Q: How can a small binder grip a site where lysines and acidic side chains surround a few exposed aromatic rings? The site belongs to a DUF3221 domain-containing protein from Pontibacillus.

Target: MKKVTLSIAILLTVLSACSQDEKEFTGSPTIEGYVVKVTANDLLVVNGITKDQAVSMNWKEIDRYIEKEIEVISFYTKGFFDSVSEYEKGQKVKVWGASGAGESYPPKIKLGKIEVVEKD

Starting minibinder: NIFYYLRRLIKEGKKIVDIRLLVYIDEKTGEIDYYELELDVEGSDIMYSQMLPGDISKEELKKIMKELGEEVLNQ

This is the structural model for those sequences.
């Protein structure tokens, strides 16, 4: 019993130590918008559309038919525990990037932090 | 344009170490929504990418992938 408990505590300590190298994500998010596409390791977030548009339209439709300016960022994850598959198309999120962005459009940025925005 | 980034990076002496084509499928229709082309550079945390429309022709996509691979192999 004691040996099993100690092994579990050691494993949890190692995982906590790895997470302590995360950057502090303070200040304004890189983007606040709706999830339009989610896979295991990729998240497309769009600001400037409505929730109904985010739920019902795919990216091709948004890009083609939304005539006003929108903001879009493609986020990615790497690593064993960094799946984003728990998020859903149509959720409103705040996302902080962990890397710089190249000159691409949309920017492709490493995911740093994500928070779901709750509405009443 | 991804070829612009590739050629500039090679000219700067950077090494391209990975090329990926990602295909994003609309789950409701089963059709391709969009693609992303991705490049990784050795020693950099910046990913260079280009989104392509899902209705790009197969012939154009094949041409892009062939040309991209040839330039990376010849770097």
């Amino acid at each position: 019993m004691k040996k099993v408990t100690l092994s579990i505590a050691i494993l949890l300590t190692v995982l906590s130590a790895c997470s302590q190298d995360e950057k502090e994500f303070t200040g304004s998010p890189t983007i606040e918008g709706y999830v339009v596409k989610v896979t295991a390791n990729d998240l497309l977030v769009v600001n400037g559309i409505t929730k109904d548009q985010a739920v019902s339209m795919n990216w091709k439709e948004i890009d083609r038919y939304i005539e006003k300016e929108i903001e879009v960022i493609s986020f990615y994850t790497k690593g064993f525990f960094d799946s984003v598959s728990e998020y859903e198309k149509g959720q409103k999120v705040k996302v902080w990037g962990a890397s710089g962005a190249g000159e691409s459009y949309p920017p492709k940025i490493k995911l740093g932090k994500i928070e779901v925005v709750e509405k009443d | 344009n991804i070829f612009y980034y590739l050629r500039r990076l090679i000219k700067e002496g950077k090494k391209i170490v990975d090329i990926r084509l990602l295909v994003y499928i609309d789950e409701k229709t089963g059709e391709i929504d969009y693609y992303e082309l991705e490049l990784d550079v050795e020693g950099s945390d910046i990913m260079y990418s280009q989104m392509l429309p899902g209705d790009i022709s197969k012939e154009e996509l094949k041409k892009i992938m062939k040309e991209l691979g040839e330039e990376v192999l010849n770097q």

A: It has to cover the greasy surfaces while accommodating the charges. All structures here are computed, as is every verdict on whether binding rises, falls or holds. Each round is compared with the parent, the best design so far. Mutated residues are the binder's, and the partners they touch are the target's.

Q: Binder Met51 rests against target Trp59 and Pro106. What does Met51→Phe do?

A: Predicted affinity is far lower, and no reliable complex emerges. A rigid ring may be hard to accommodate in this parent.

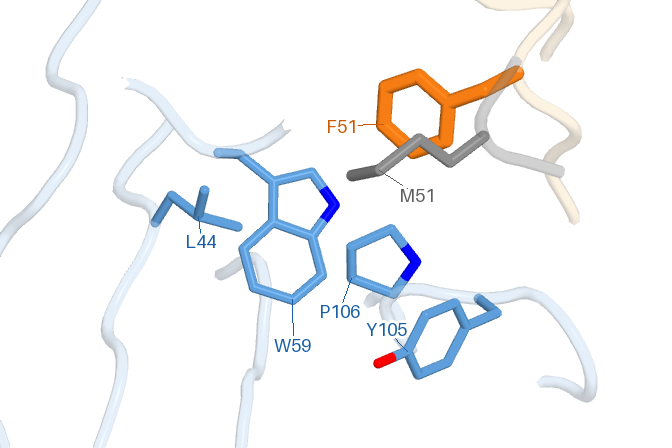
Met51→Phe, old side chain gray and new orange, with target Leu44, Trp59, Tyr105 and Pro106 in blue. These views use one predicted model apiece and draw its polar contacts as dashes; the text goes by what most predictions agree on, which may be fewer bonds.

Q: Tyr24 lies against Lys37, Thr39 and Asp42, hydrogen-bonding to the last. What about Tyr24→Val?

A: The variant is predicted to bind much more weakly. Its placement is uncertain, but valine is short and offers Asp42 no polar group.

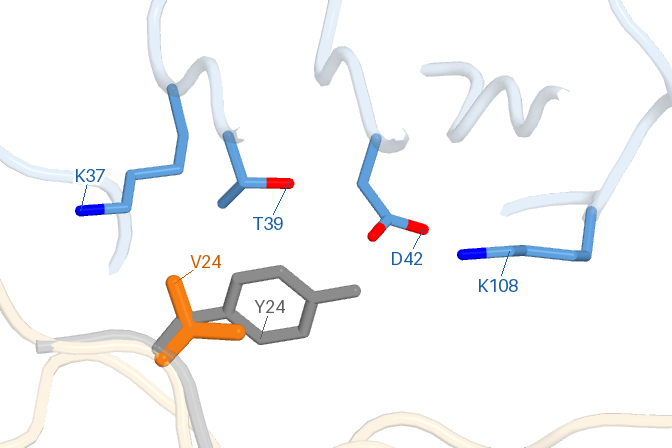
Tyr24→Val, overlaid on the parent's pose, with target Lys37, Thr39 and Asp42.

Q: And Ile25→Gln, Asp45→His, Met47→Glu and Met51→Leu together? Ile25's backbone bonds to Lys37, Asp45 grazes Tyr76 and Ser99, Met47 contacts Tyr76 and Lys108, and Met51 meets Trp59 and Pro106.

A: The predicted effect is strongly negative, with no dependable binding geometry. Charge at the nonpolar position 47 could contribute, though no mutation is isolated.

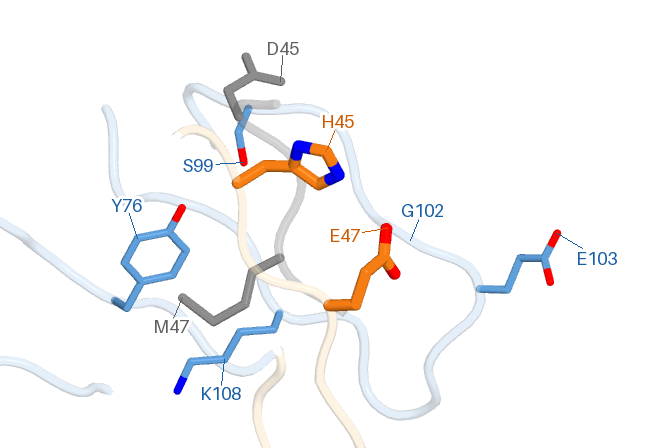
Asp45→His and Met47→Glu, overlaid on the parent's pose, with target Tyr76, Ser99 and Lys108.

Q: Glu36 hydrogen-bonds to Ser74 and pairs with Lys108, but sits near the like-charged Asp42. How does Glu36→Asp fare?

A: It is predicted to bind more tightly and becomes the parent. Asp36 keeps the Lys108 salt bridge and gives up the Ser74 bond. The shorter acid may ease repulsion from Asp42.

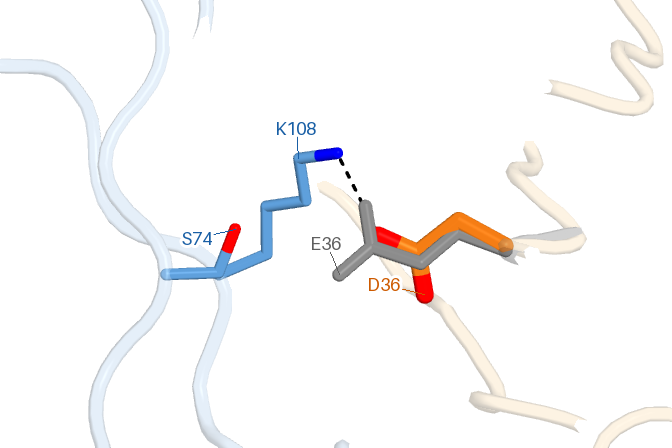
Glu36→Asp with target Ser74 and Lys108.

Q: Ile32, in a loop, just brushes Lys60. What follows from Ile32→Ser?

A: Predicted affinity is about unchanged, so the parent stays. Serine also only brushes Lys60, suggesting that this side chain contributes little.

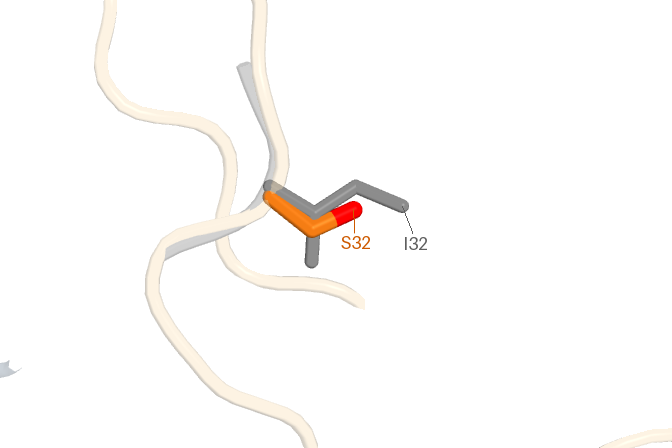
Ile32→Ser, with no target residue near enough to draw.

Q: What of Glu31→Val, Glu38→Asp, Asp40→Pro and Ser49→Glu? Glu31 and Asp40 skim Lys60 and Lys78 respectively. Glu38 pairs with Lys108 near Asp42, while Ser49 bonds to Ser104 and touches Lys108.

A: Predicted affinity drops sharply, and the binder finds no convincing position. Proline could disrupt its strand, or glutamate could crowd position 49; the causes cannot be separated.

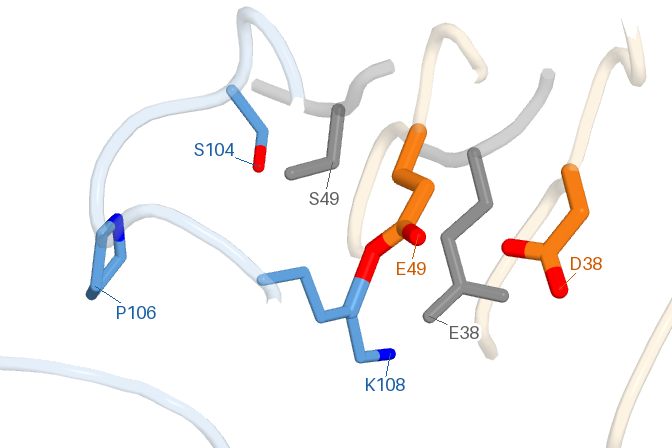
Ser49→Glu and Glu38→Asp with target Ser104, Pro106 and Lys108.

Q: Leu22 makes only glancing contact with Lys108. How about Leu22→Phe?

A: This design is predicted to bind more weakly. The ring finds no lasting partner, and the contacts do not explain the loss.

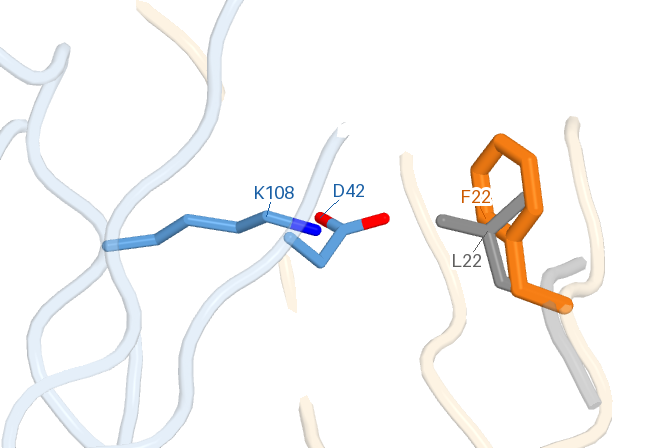
Leu22→Phe with target Asp42 and Lys108.

Q: Met47 lies on Tyr76 and Lys108. What happens with Met47→Thr?

A: The predicted effect is negative. Threonine keeps Tyr76 but loses Lys108, and a hydrogen bond from binder Ser49 to target Ser104 disappears. It probably offers too little nonpolar surface to span both neighbors.

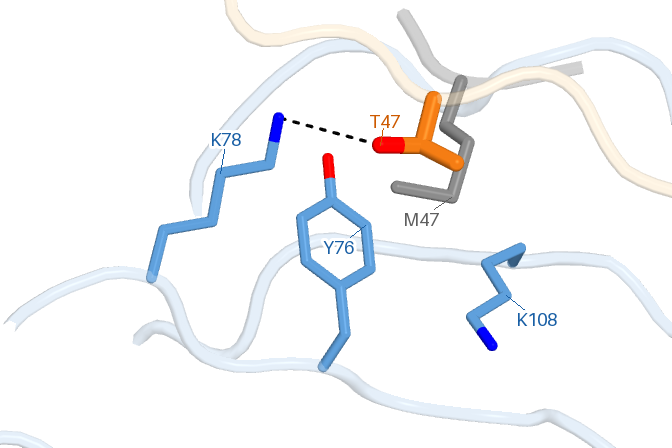
Met47→Thr with target Tyr76, Lys78 and Lys108.

Q: Consider Asp26→Gln, Ile32→Glu, Tyr34→Trp and Met51→Ile. Asp26 bonds to Asn58, Ile32 grazes Lys60, Tyr34 nestles against Lys37, Leu44 and Trp59, and Met51 touches Trp59 and Pro106.

A: Much weaker binding is predicted, without a trustworthy complex. Reshaping two side chains that share Trp59 may spoil the fit.

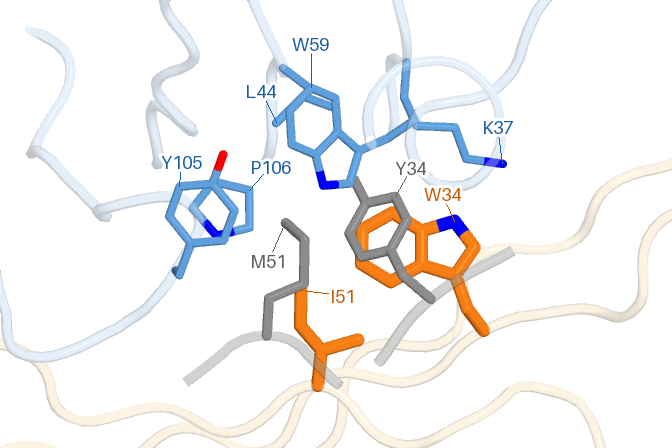
Met51→Ile and Tyr34→Trp with target Lys37, Leu44, Trp59 and Pro106.

Q: And Asp26→Arg, Glu31→Met, Ser49→Ala and Gln50→Arg? Asp26 bonds to Asn58, and Ser49 bonds to Ser104 while touching Lys108. Glu31 and Gln50 skim Lys60 and Tyr105 respectively.

A: Predicted affinity is far lower, and the docking is unresolved. The set removes a hydroxyl and shifts the charge positive beside a lysine-rich surface; either might hurt.

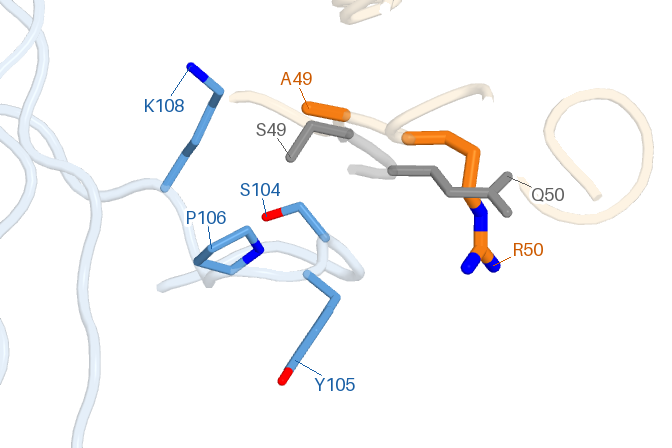
Ser49→Ala and Gln50→Arg with target Ser104, Tyr105 and Lys108.

Q: What about Ile46→Leu, Met47→Ile and Met51→Phe? Ile46 brushes Gly100 and Gly102, Met47 covers Tyr76 and Lys108, and Met51 meets Trp59 and Pro106.

A: Predicted affinity is higher, making this the parent. Leu46 settles on Gly100, Ala101 and Gly102, and Ile47 keeps both partners. Phe51 adds Leu44 and a backbone bond with Tyr105, though binder Ser49 loses a bond to Ser104. Phe51 alone fared badly in the starting design, so its fit likely depends on these companions or binder Asp36.

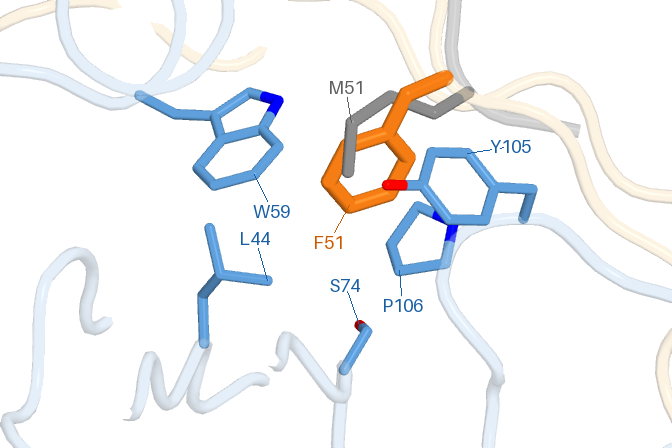
Met51→Phe with target Leu44, Trp59, Tyr105 and Pro106.

Q: Tyr5, on the binder's first helix, leans on Glu103 and Ser104. What does Tyr5→Ile do?

A: The predicted effect is roughly neutral, and the parent stands. Ile5 touches only Glu103. Binder Ile47 gains a backbone bond with Gly102, while binder Glu38 and Ser49 lose packing against Lys108, so the changes may cancel.

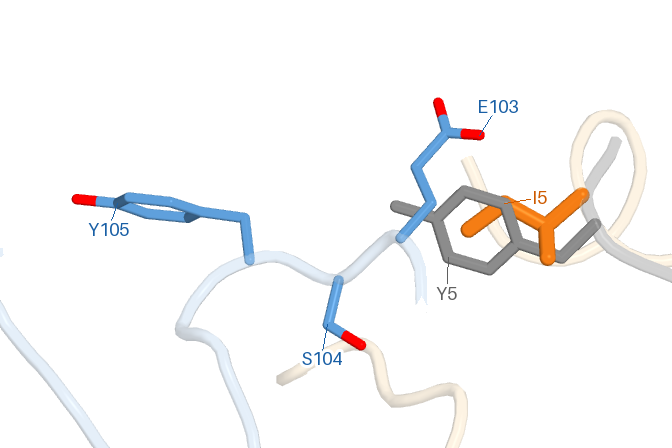
Tyr5→Ile with target Glu103, Ser104 and Tyr105.

Q: How do Lys28→Ala, Phe51→Leu, Pro53→Asp and Gly54→Glu fare? Lys28 bonds to Val55's backbone, and Phe51 contacts Leu44, Trp59, Tyr105 and Pro106. Pro53 and Gly54 graze Arg64 and Lys60 respectively.

A: The variant is predicted to bind far more weakly, with no settled arrangement. Losing the ring, or the backbone preferences of proline and glycine, could be responsible.

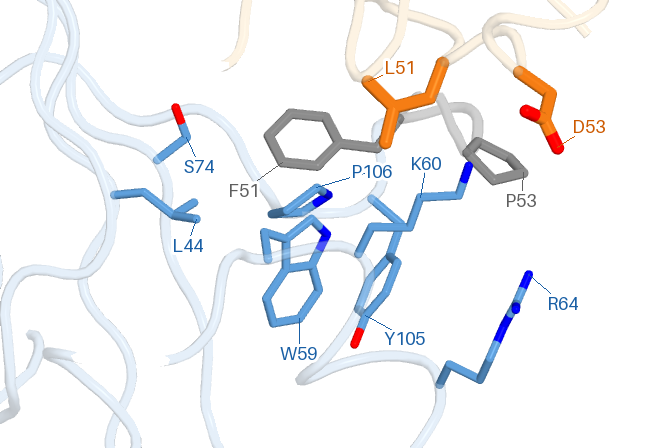
Phe51→Leu and Pro53→Asp with target Leu44, Trp59, Arg64 and Pro106.

Q: And Tyr5→Arg, Lys28→Arg and Gln50→Asn? Tyr5 touches Glu103 and Ser104, Lys28 bonds to Val55's backbone, and Gln50 skims Tyr105.

A: The predicted effect is heavily negative. Two of the swaps are conservative, and without a credible complex the cause stays unclear.

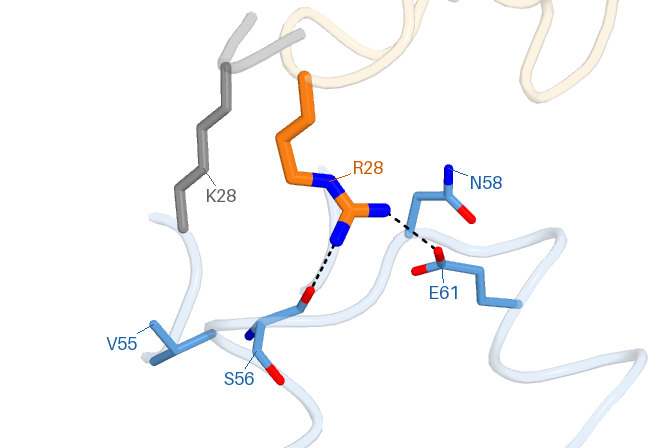
Lys28→Arg with target Val55, Ser56 and Asn58.

Q: Take Tyr5→Ile, Leu22→Pro, Tyr24→Lys and Ile32→Tyr. Tyr5 touches Glu103 and Ser104, Leu22 has no steady partner, Tyr24 contacts Lys37, Thr39 and Asp42, and Ile32 brushes Lys60.

A: This combination is predicted to bind more tightly and becomes the parent. Lys24 keeps Thr39 and forms a salt bridge with Asp42, Ile5 keeps Glu103, Pro22 has no steady partner, and Tyr32 grazes Lys60. Elsewhere in the binder, Asp45 gains a backbone bond to Tyr76, Leu46 and Glu38 lose some packing, and Asp36 and Glu38 lie near target Asp42. Lys24 may offset that cluster of acids, although its share is not isolated.

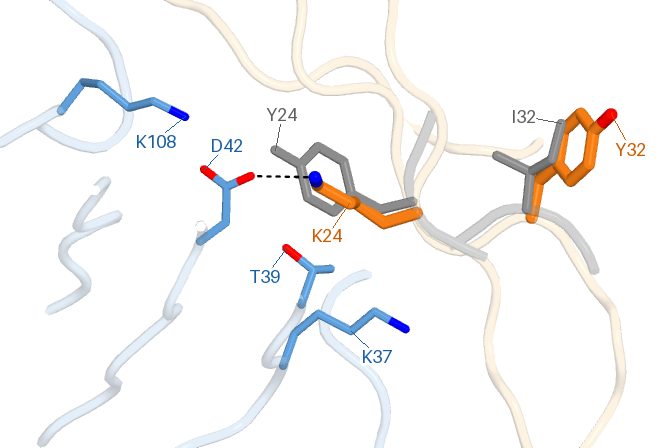
Tyr24→Lys and Ile32→Tyr with target Lys37, Thr39 and Asp42.

Q: Glu38 pairs with Lys108 but lies close to Asp42. What comes of Glu38→Arg?

A: Predicted affinity falls steeply, and no firm placement remains. Arginine probably replaces attraction to Lys108 with repulsion, outweighing any benefit from Asp42.

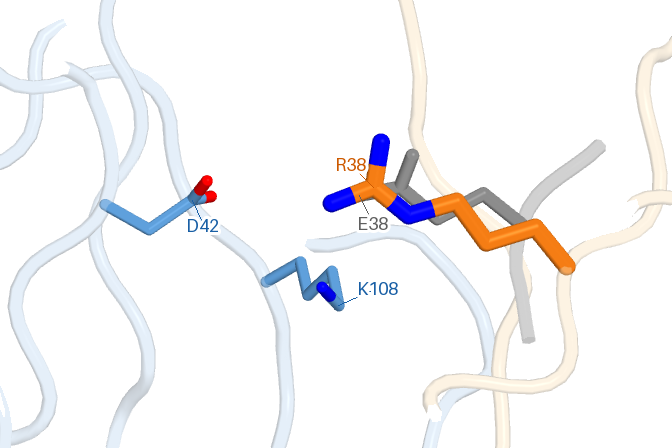
Glu38→Arg with target Asp42 and Lys108.

Q: Tyr34 sits against Lys37, Leu44 and Trp59. What about Tyr34→Trp alone?

A: It is predicted to bind much more weakly. Yet Trp34 keeps all three partners, binder Glu31 gains a salt bridge with Lys60, and binder Glu38 is no longer close to Asp42. The contacts do not explain the drop; the larger ring may fit poorly.

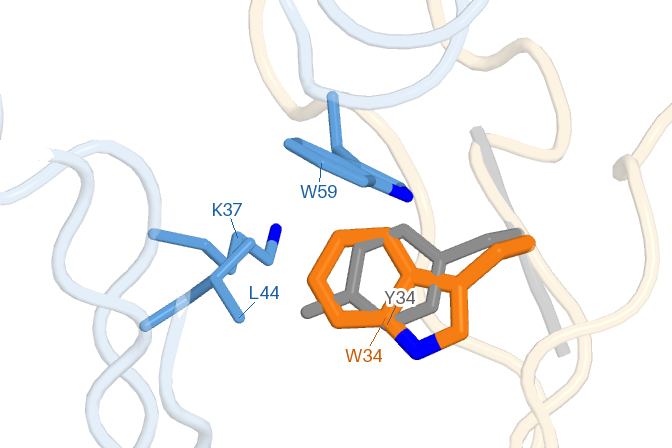
Tyr34→Trp with target Lys37, Leu44 and Trp59.

Q: And Glu27→Phe, Tyr32→Arg, Asp45→Glu and Pro53→Ile? Asp45 bonds through its backbone to Tyr76 and pairs with Lys110. Glu27, Tyr32 and Pro53 graze Lys37, Lys60 and Arg64 respectively.

A: Predicted affinity is much lower, and the binding geometry is uncertain. A longer acid might misalign the Lys110 pairing, but any of the four could matter.

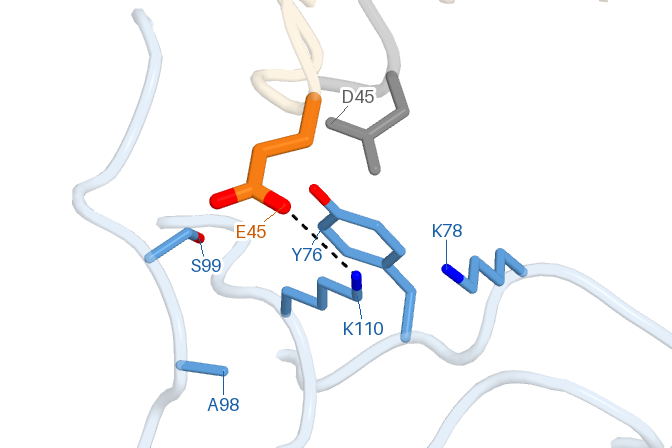
Asp45→Glu with target Tyr76, Lys78 and Lys110.

Q: Tyr48 rests on Gly102. What does Tyr48→Gly do?

A: The predicted effect is strongly negative. Gly48 merely brushes Glu103, binder Ile47 loses Lys78, and binder Ser49 loses its backbone bond to Ser104. Glycine likely loosens this strand as well as removing the ring.

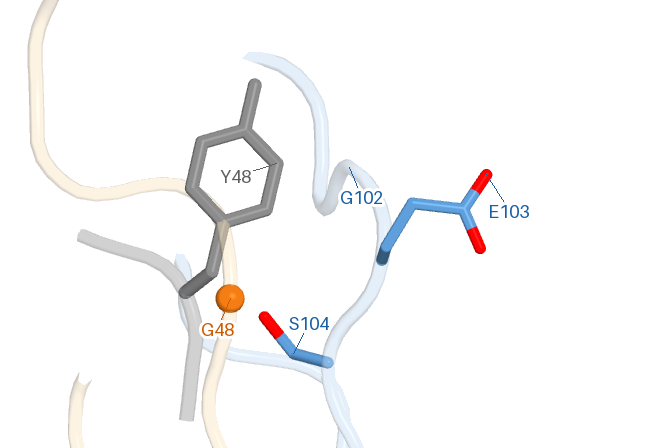
Tyr48→Gly with target Gly102, Glu103 and Ser104.

Q: Which design comes out best?

A: The last parent, which carries Tyr5→Ile, Leu22→Pro, Tyr24→Lys, Ile32→Tyr, Glu36→Asp, Ile46→Leu, Met47→Ile and Met51→Phe. It is predicted to bind far more tightly than the start, with a confidently modelled interface.

Final sequence: NIFYILRRLIKEGKKIVDIRLPVKIDEKTGEYDYYDLELDVEGSDLIYSQFLPGDISKEELKKIMKELGEEVLNQ

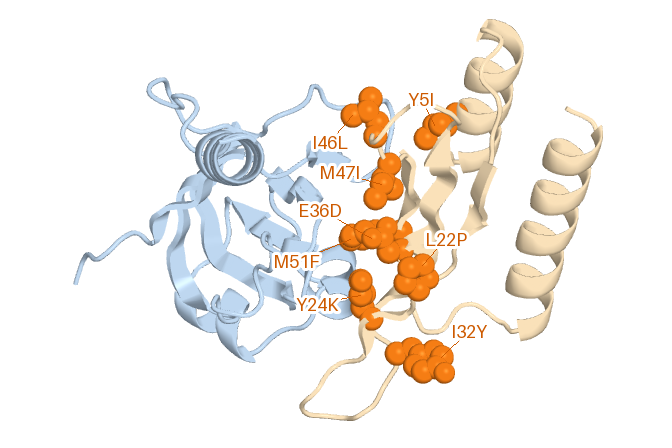
The final complex, target pale blue and binder pale orange, with side chains that differ from the start as orange spheres.

Q: So what does this target want from a binder?

A: The predictions favor nonpolar packing bordered by matched charges. Binder Tyr34 and Phe51 cover target Leu44 and Trp59, though Phe51 is favored only alongside other mutations. Position 47 suits a sizable hydrophobic side chain against target Tyr76 and Lys108, and Tyr48 supports a strand whose backbone bonds to target Ser104 and Tyr105.

Target Lys108 favors acids at binder positions 36 and 38, preferably the shorter aspartate at 36. In the best model, binder Lys24, Arg8, Asp45 and Asp55 also pair with target Asp42, Glu103, Lys110 and Arg64 respectively. Binder positions 5 and 32 allow some variation.

The predictions argue against phenylalanine at 22, valine at 24, tryptophan at 34, arginine at 38, threonine at 47 and glycine at 48.